# Substitutions in a helical minibinder against Streptomyces PBS lyase

The target was PBS lyase from Streptomyces, possibly a single domain of it.

Target sequence: MTGTHDLTALVTSAWEAVDDPTTTRRDLSLDAIGDVLETGRLPRDEAERAAERLVALALSAEDDPVRESALHALCLATGQYRLPYRTLAPLAEHGDAFAPVLLPYVLAAVSSTHDRQALPLVQRYLRHPHPEVRAEAAGALHELRLGTACP

Starting binder sequence: MEERRRRVRREIAGMLRSLERNIRRILASIAELKFVSSPEEFEEIIAELVREVLRAAFRVGMIRERLQELERQ

A model of the two together, with the target as the first chain:
């Protein structure tokens, strides 16, 4: 009973919870969306639409646990789907909006596109004050320098 | 082949980041139990803790599979 239609219904249900103003743990509903994305069985167009909403939430949510769940779910999606850079570009453009603990997710997601448009972001964070951000940026840079070769 | 190995290593690094998050959320759920005020709240925290443990176990399996792929390459 876990066909493609069932997964779409689960995602729809999870989004209804996220959008409900009375929900107290939106981070849990976003984690459920991440679980579905991690299966790789959601249709690509639905996964890309979910990724777009996750990007918007990561940028707009005031609550860091909600932002982290959105970014984490997005990273799970990038493990299963080849997302275009344009979907993730707003994260790169607004990287300064994220606390340092969240920047490794942003760098991982953006570098997963293997698109050289990510290079300015990655290069900028090579000099970030926090060592964990610098380490992730170095790994991302390494991946991007190799990622335009044959996948 | 070197490019595929680098991709697999990057995938493992991402799974490890997710596993570290799983561990942090498990510890946070355990800390919340000290302040639980109702049986309903207790059951909700336990359910989330169990879900996080299952995610962690699943990720250990995925990491093992990817490590075996590196050994075959």
């Amino acid at each position: 009973m876990t066909g493609t239609h069932d997964l779409t219904a689960l995602v729809t249900s999870a989004w209804e919870a996220v959008d409900d103003p009375t929900t107290t743990r939106r981070d849990l509903s976003l984690d459920a969306i991440g679980d579905v994305l991690e299966t790789g069985r959601l249709p690509r167009d639905e996964a890309e639409r979910a990724a777009e909403r996750l990007v918007a939430l990561a940028l707009s949510a005031e609550d860091d646990p909600v932002r982290e769940s959105a970014l984490h779910a997005l990273c799970l999606a990038t493990g299963q789907y080849r997302l275009p850079y344009r979907t993730l570009a707003p994260l790169a453009e607004h990287g300064d909006a994220f606390a340092p603990v969240l920047l490794p997710y942003v760098l991982a997601a953006v570098s997963s596109t293997h698109d050289r448009q990510a290079l300015p972001l990655v290069q900028r964070y090579l000099r970030h004050p926090h060592p964990e951000v610098r380490a992730e940026a170095a790994g991302a840079l390494h991946e991007l320098r190799l990622g335009t070769a044959c996948p | 082949m070197e490019e595929r190995r680098r991709r697999v290593r990057r995938e493992i690094a991402g799974m490890l980041r997710s596993l570290e998050r799983n561990i942090r959320r498990i510890l946070a759920s355990i800390a919340e139990l000290k302040f639980v005020s109702s049986p309903e709240e207790f059951e909700e925290i336990i359910a989330e803790l169990v879900r996080e443990v299952l995610r962690a176990a699943f990720r250990v399996g995925m990491i093992r599979e990817r490590l075996q792929e590196l050994e075959r390459q």

All structures and effects described here were computed from models of the binding interface, and none was measured.

## R7S and R59Y

In the starting binder, which served as the first parent sequence, R7 on helix 1 had no consistent target contact, while R59 on helix 2 formed a salt bridge with target E38. Predicted affinity was much lower for the R7S/R59Y mutant, which could not be placed reliably on the target. Losing the charge pair was a plausible cause, although the two substitutions were not separated.

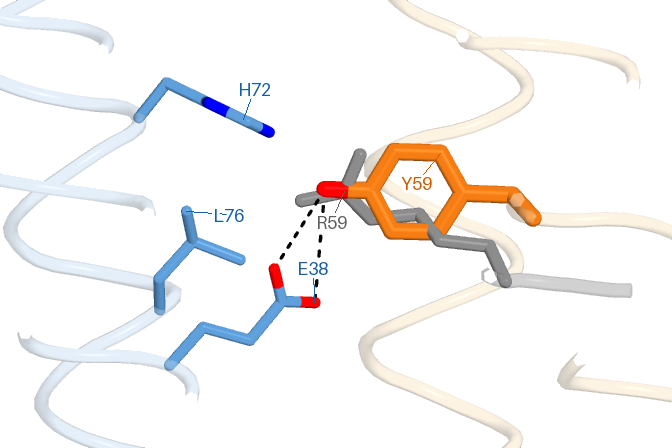
R59Y near target E38, H72 and L76, with the old side chain in gray, the new one in orange and target residues in blue. Each close-up shows one of several predicted models, with close polar atoms joined by dashes; some don't hold up in repeat predictions, and the text doesn't count them.

## R59T

R59T alone replaced the arginine that paired with target E38. It was predicted to be very harmful, and no dependable binding mode emerged. Threonine is short, neutral and a relatively poor helix former, so it probably could not stand in for a long side chain reaching toward a carboxylate.

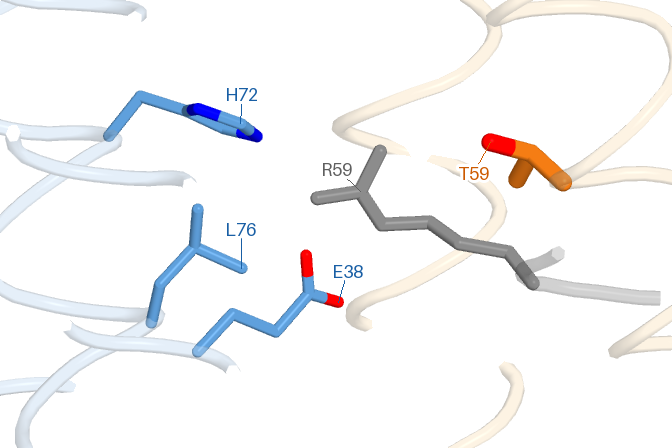
R59T alongside target E38, H72 and L76.

## R25E

R25E reversed a charge on binder helix 1, where the arginine had bridged to target D27 and D31 while lying near the target's own R25. The mutant was a far poorer predicted binder, with no well-defined docking position. Any attraction between the glutamate and target R25 was presumably outweighed by repulsion from the aspartates.

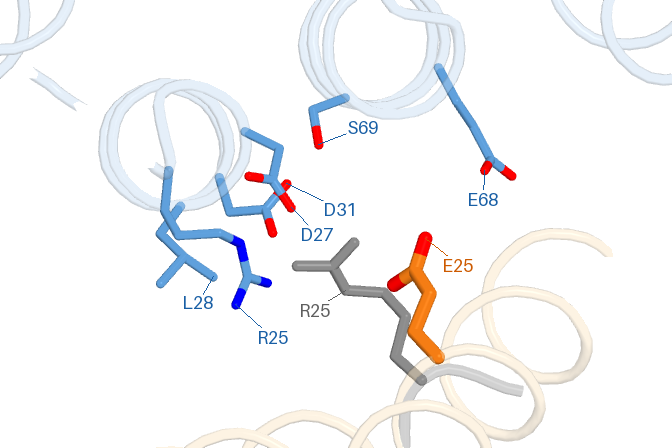
R25E overlaid on the parent's pose, with target R25, D27 and D31 nearby.

## R10H and R59Q

Binder R10, on helix 1, hydrogen-bonded to target H114 and lay against target E143 in a salt bridge. R10H was combined with R59Q, at the partner of target E38. Together they were computed to be strongly unfavorable, and the arrangement of the complex became uncertain. Histidine is mostly neutral and glutamine is uncharged, so each helix may have lost an electrostatic anchor.

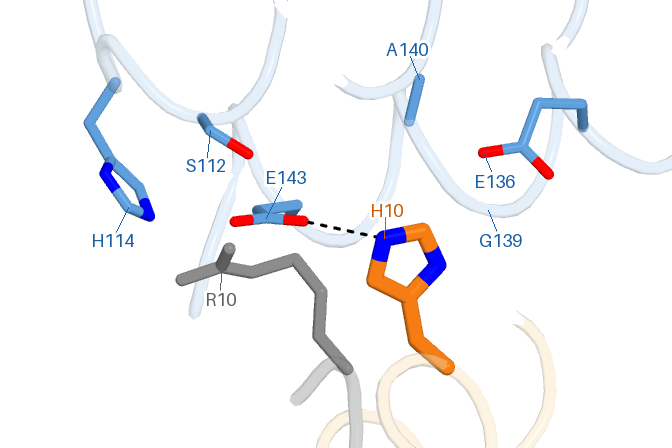
R10H with target H114, E136 and E143.

## R6I and R17W

R6I and R17W put hydrophobic side chains on helix 1. Binder R6 had rested against target H142 and L146, and binder R17 had leaned on target Y105 while pairing with E136. Predicted affinity was lower.

I6 only grazed target L146, and W17 lay against target P104 and Y105 without the salt bridge. Elsewhere, binder R55 gained a bridge to target D31, and binder R21 lost its packing against target E68. The new contacts apparently did not repay the losses.

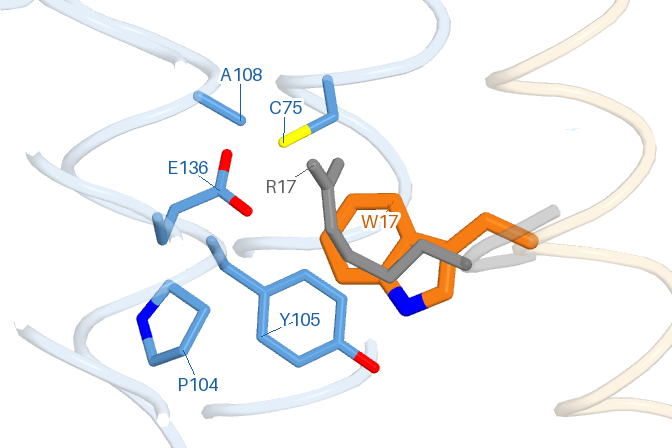
R17W among target P104, Y105, A108 and E136.

## R10Y and R21A

This mutant paired R10Y, at the contact with target H114 and E143, with R21A further along helix 1. Binder R21 had formed salt bridges with target D31 and E68, hydrogen-bonded to S69 and lain against E68 and H72. The pair was predicted to be highly harmful, leaving no trustworthy model of the complex. Both substitutions removed a positive charge, and alanine probably also left a well-filled site empty.

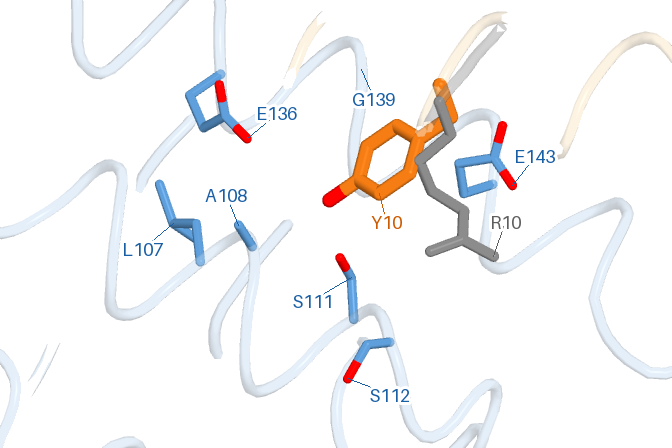
R10Y overlaid on the parent's pose, near target S111, E136 and E143.

## S18D

S18D changed a small helix 1 residue that nestled against target H72 and hydrogen-bonded to it. The result was a poorer predicted binder. D18 kept a hydrogen bond to the histidine but lost the close packing, and binder R17 no longer rested on target Y105. A carboxylate may have fitted this spot less comfortably than a compact hydroxyl, especially opposite a generally acidic surface.

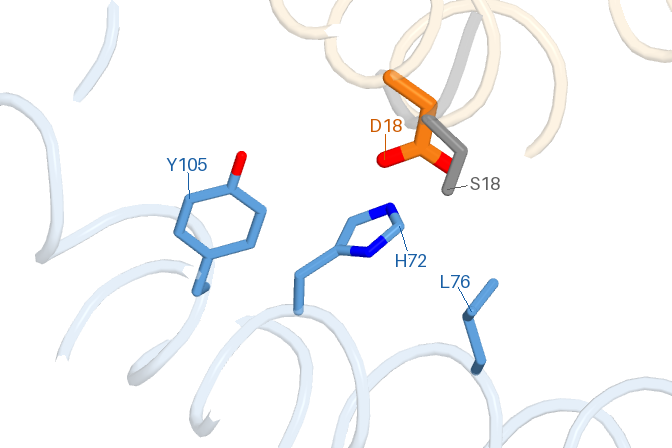
S18D beside target H72, L76 and Y105.

## E32D and R59V

E32D shortened a helix 1 side chain that just brushed target R25, and R59V replaced the partner of target E38. The combination was computed to be unfavorable. Its placement was too uncertain to assign new contacts, but valine cannot form a salt bridge, and R59T had already suggested that this one mattered.

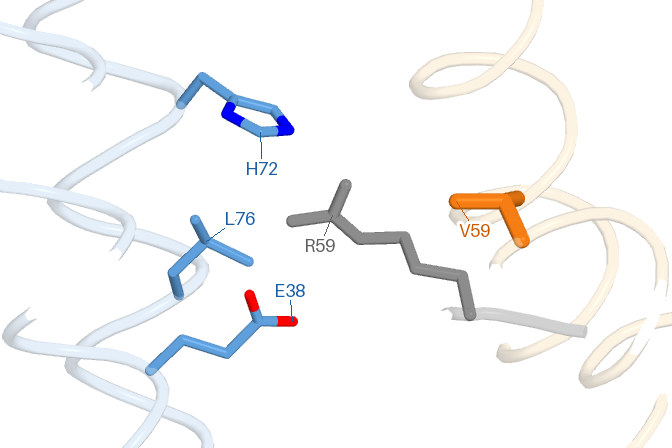
R59V with target E38, H72 and L76.

## R21Y

R21Y put an aromatic ring in place of the binder arginine that contacted target D31, E68, S69 and H72. Predicted affinity was higher, and this mutant became the parent sequence.

Y21 hydrogen-bonded to target D31 and S69 and fitted closely against D31, E68, S69 and H72. Binder R24 also gained a hydrogen bond to target Y105, while binder R6 lost its contact with target H142. The ring probably filled the site better than a flexible arginine, with the hydroxyl still satisfying polar partners. That seems to have been worth more than the original salt bridges.

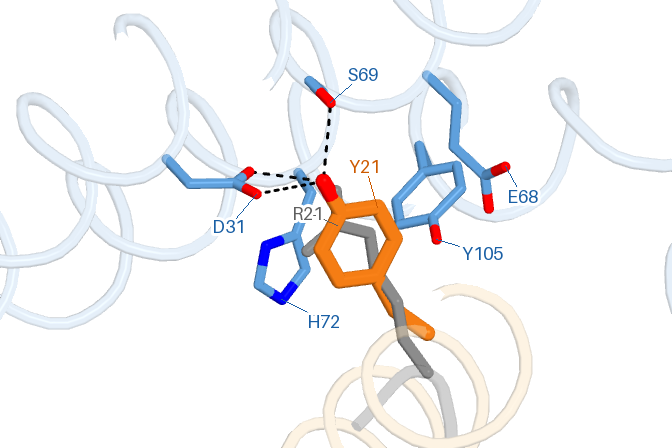
R21Y surrounded by target D31, E68, S69, H72 and Y105.

## R17L and R59E

On the new parent, R17L replaced the arginine touching target Y105 and E136, and R59E reversed the charge facing target E38. This was a much poorer predicted binder, and it lacked a convincing bound orientation. Leucine could not pair with target E136, and a glutamate opposite E38 likely turned attraction into repulsion.

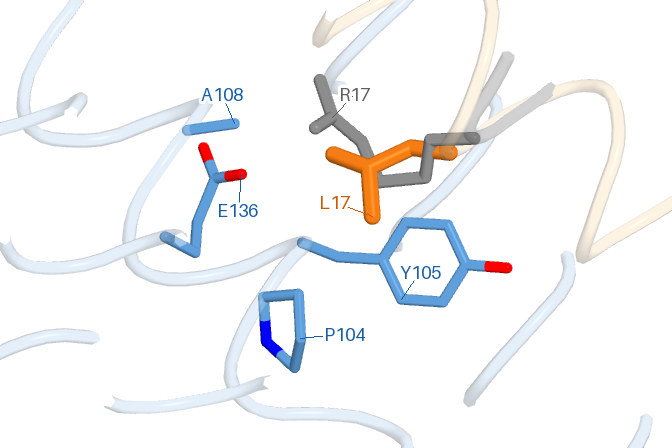
R17L near target P104, Y105, A108 and E136.

## E11Q and R25K

E11Q neutralized a helix 1 residue with no persistent target contact. R25K changed the arginine that, in this parent, bridged to target D27 and D31, lay against D27 and hydrogen-bonded to S69. The pair was predicted to be helpful, and both substitutions joined R21Y in the parent sequence.

K25 kept the salt bridges and remained near target R25, but gave up the D27 packing and the S69 bond. Q11 still made no steady contact, while binder E3 came to rest against target L146. These contacts did not clearly explain the gain. Removing a negative charge may have suited the acidic target, but neither substitution was tested alone.

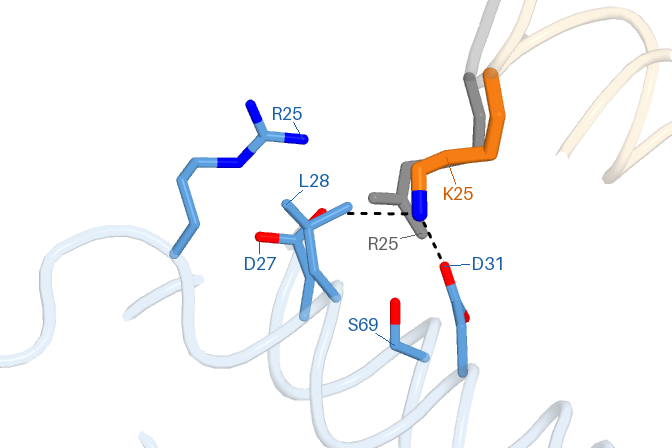
R25K with target R25, D27, D31 and S69.

## K25Y

K25Y placed a tyrosine where the binder's lysine paired with target D27 and D31. Predicted affinity was far lower, and the binder's position could not be established. Taken with R25E, this suggested that the aspartates needed a positive partner here, even though tyrosine had suited position 21, one helical turn away.

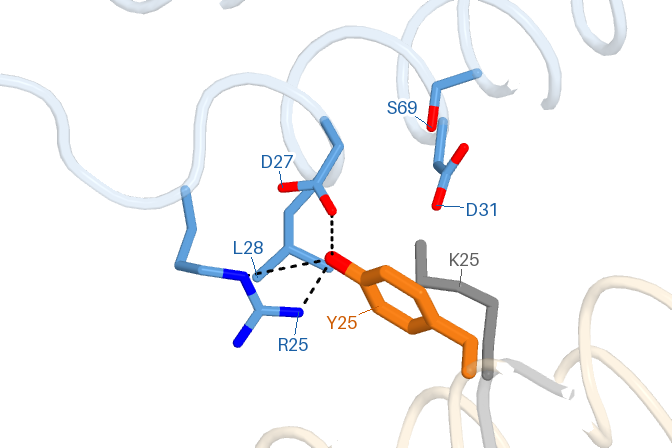
K25Y near target R25, D27, L28 and D31.

## R10N and E48Y

R10N shortened a side chain that now bridged to target E136 and E143, hydrogen-bonded to S111 and lay against G139 and E143. E48Y changed a helix 2 residue that touched target L28 and sat near the like-charged D31. The mutant was computed to be very unfavorable.

N10 made only a hydrogen bond to target E143. Y48 contacted target L28 and D31, hydrogen-bonding to the latter, and binder R51 and R55 gained salt bridges to target D35 and E38, respectively. Binder E52 traded its proximity to target D31 for D35. The new contacts on helix 2 apparently could not make up for losing the R10 network.

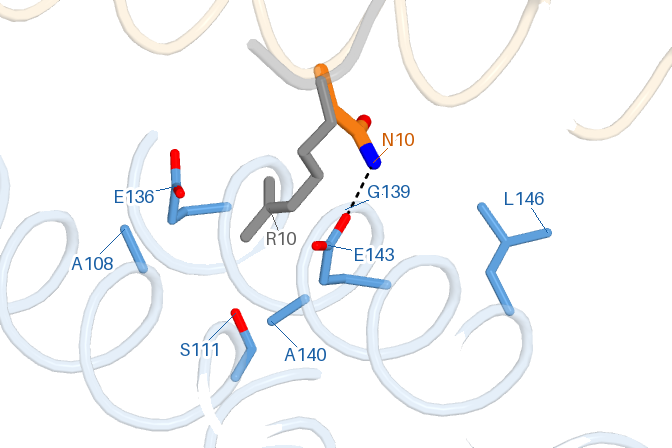
R10N among target S111, E136, G139 and E143.

## E3N and R17I

E3N altered the helix 1 residue resting on target L146, and R17I replaced the arginine contacting target Y105 and E136. The substitutions were predicted to be harmful.

N3 had no stable contact, while I17 still touched target Y105, as binder Y21 now did too. The bridge from position 17 to target E136 was gone, and binder R10 also lost its contacts with target S111, E136 and G139. As with R17W, hydrophobic contact alone seemed an incomplete replacement for arginine.

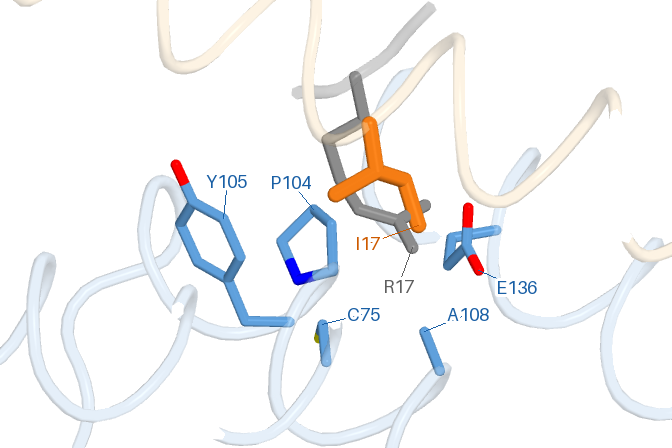
R17I beside target P104, Y105 and E136.

## R24H

R24H shortened a helix 1 side chain that formed a salt bridge with target E68 and a hydrogen bond with Y105. This single substitution gave a far poorer predicted binder. H24 made only glancing contact with target E68, probably lacking both the reach and the charge of arginine. Further away, binder E3 separated from target L146, and binder R10 lost its bonds to target S111 and E136, hinting that the helix had shifted.

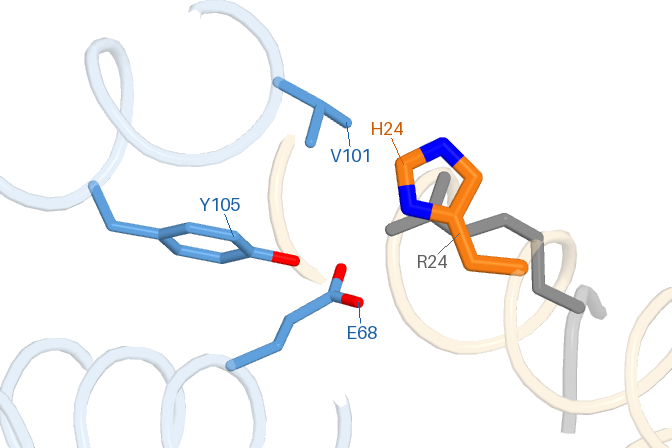
R24H with target E68, V101 and Y105.

## R6V and R55W

R6V changed a residue that by now only skimmed target L146. R55W replaced a helix 2 arginine that lay against target D35 in a salt bridge. Predicted affinity was much lower.

V6 settled against target L146, and binder R17 gained contact with target A108, but W55 scarcely reached target D35 and E38. Binder E3 lost target L146, and binder R10 lost its bonds to target S111 and E136. The missing D35 charge pair was a likely contributor, though R6V could have shared the cost.

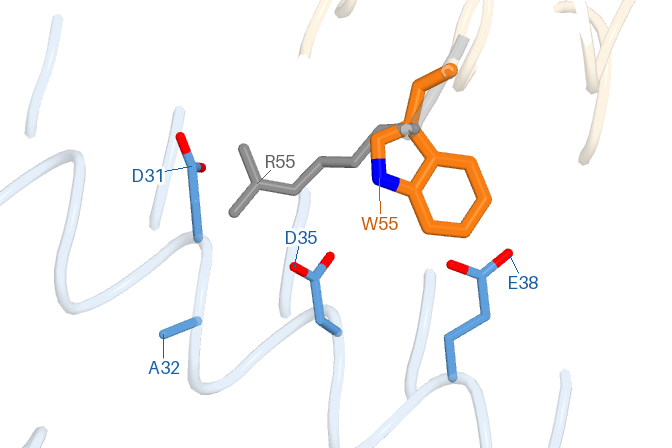
R55W near target D31, A32, D35 and E38.

## R17A and R55Q

R17A trimmed away the side chain contacting target Y105 and E136, while R55Q neutralized the partner of target D35. The computed effect was strongly unfavorable, with no reliable bound arrangement. Glutamine can hydrogen-bond, but that was presumably too little when each helix had lost a salt bridge.

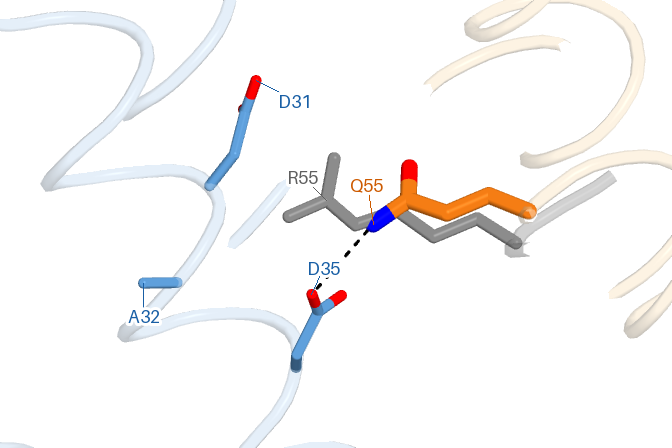
R55Q beside target D31, A32 and D35.

## Y21E and E48Y

Y21E replaced the ring seated among target D31, E68, S69 and H72, and E48Y again changed the residue beside target L28 and D31. This combination was predicted to be very harmful, and the complex was left poorly defined. A glutamate at position 21 would both lose the ring's packing and face target carboxylates, which offered a likely explanation. The effect of E48Y by itself remained unknown.

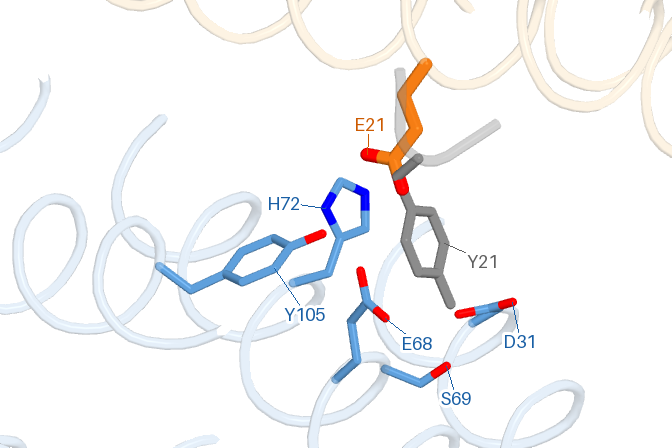
Y21E among target D31, E68, S69 and H72.

## Y21S

Y21S kept a hydroxyl but removed the ring that lay against target D31, E68, S69 and H72. Predicted affinity was far lower, and no credible docking position remained. Serine was probably too short to fill the site or carry its hydroxyl to the same partners.

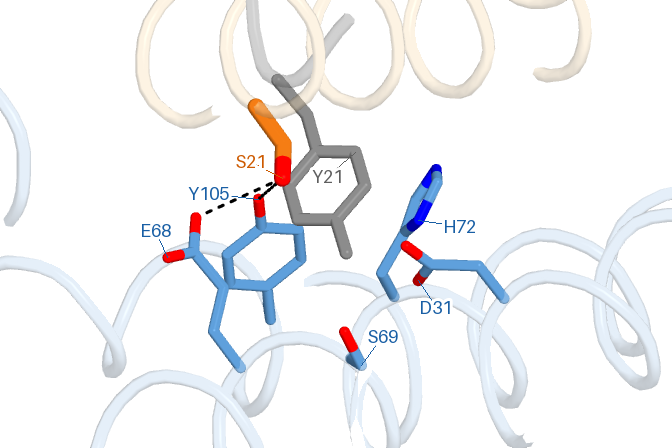
Y21S with target D31, E68, S69, H72 and Y105.

## The design with E11Q, R21Y and R25K

The best design overall carried E11Q, R21Y and R25K. It was a far better predicted binder than the starting sequence, and its interface was modelled with confidence.

Final binder sequence: MEERRRRVRRQIAGMLRSLEYNIRKILASIAELKFVSSPEEFEEIIAELVREVLRAAFRVGMIRERLQELERQ

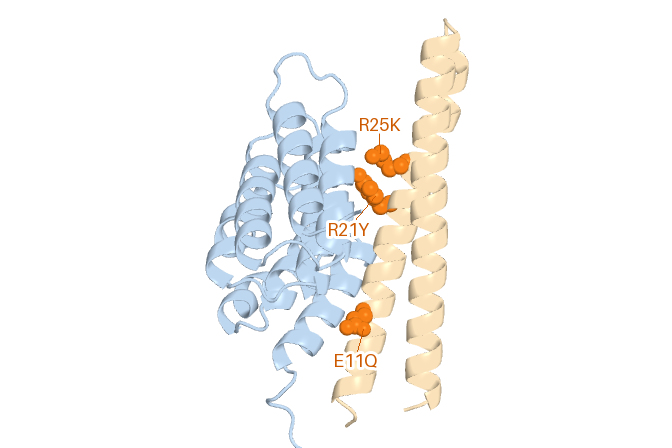
The whole final complex, with the target in pale blue, the binder in pale orange and the side chains of Q11, Y21 and K25 as orange spheres.

## What the predictions favored

Against this acidic surface, the predictions favored long, positively charged side chains on both contacting helices. Single substitutions gave the clearest support for binder R24 facing target E68 and Y105, lysine or arginine at position 25 facing target D27 and D31, and R59 facing target E38. Binder R10 (with target E136 and E143), R17 (with target Y105 and E136) and R55 (with target D35) also appeared worth keeping, although they were changed only in double mutants.

Near target H72, fit seemed to matter more than charge. Binder position 21 favored tyrosine, which combined broad packing with hydrogen bonds to target D31 and S69, and position 18 favored a small, neutral serine over aspartate.

The predictions argued against acidic residues at binder positions 18, 21, 25 and 59, and against a small side chain at 21. Apart from R21Y, they also disfavored exchanging the salt-bridging positive residues for neutral ones, even when the mutant picked up new contacts.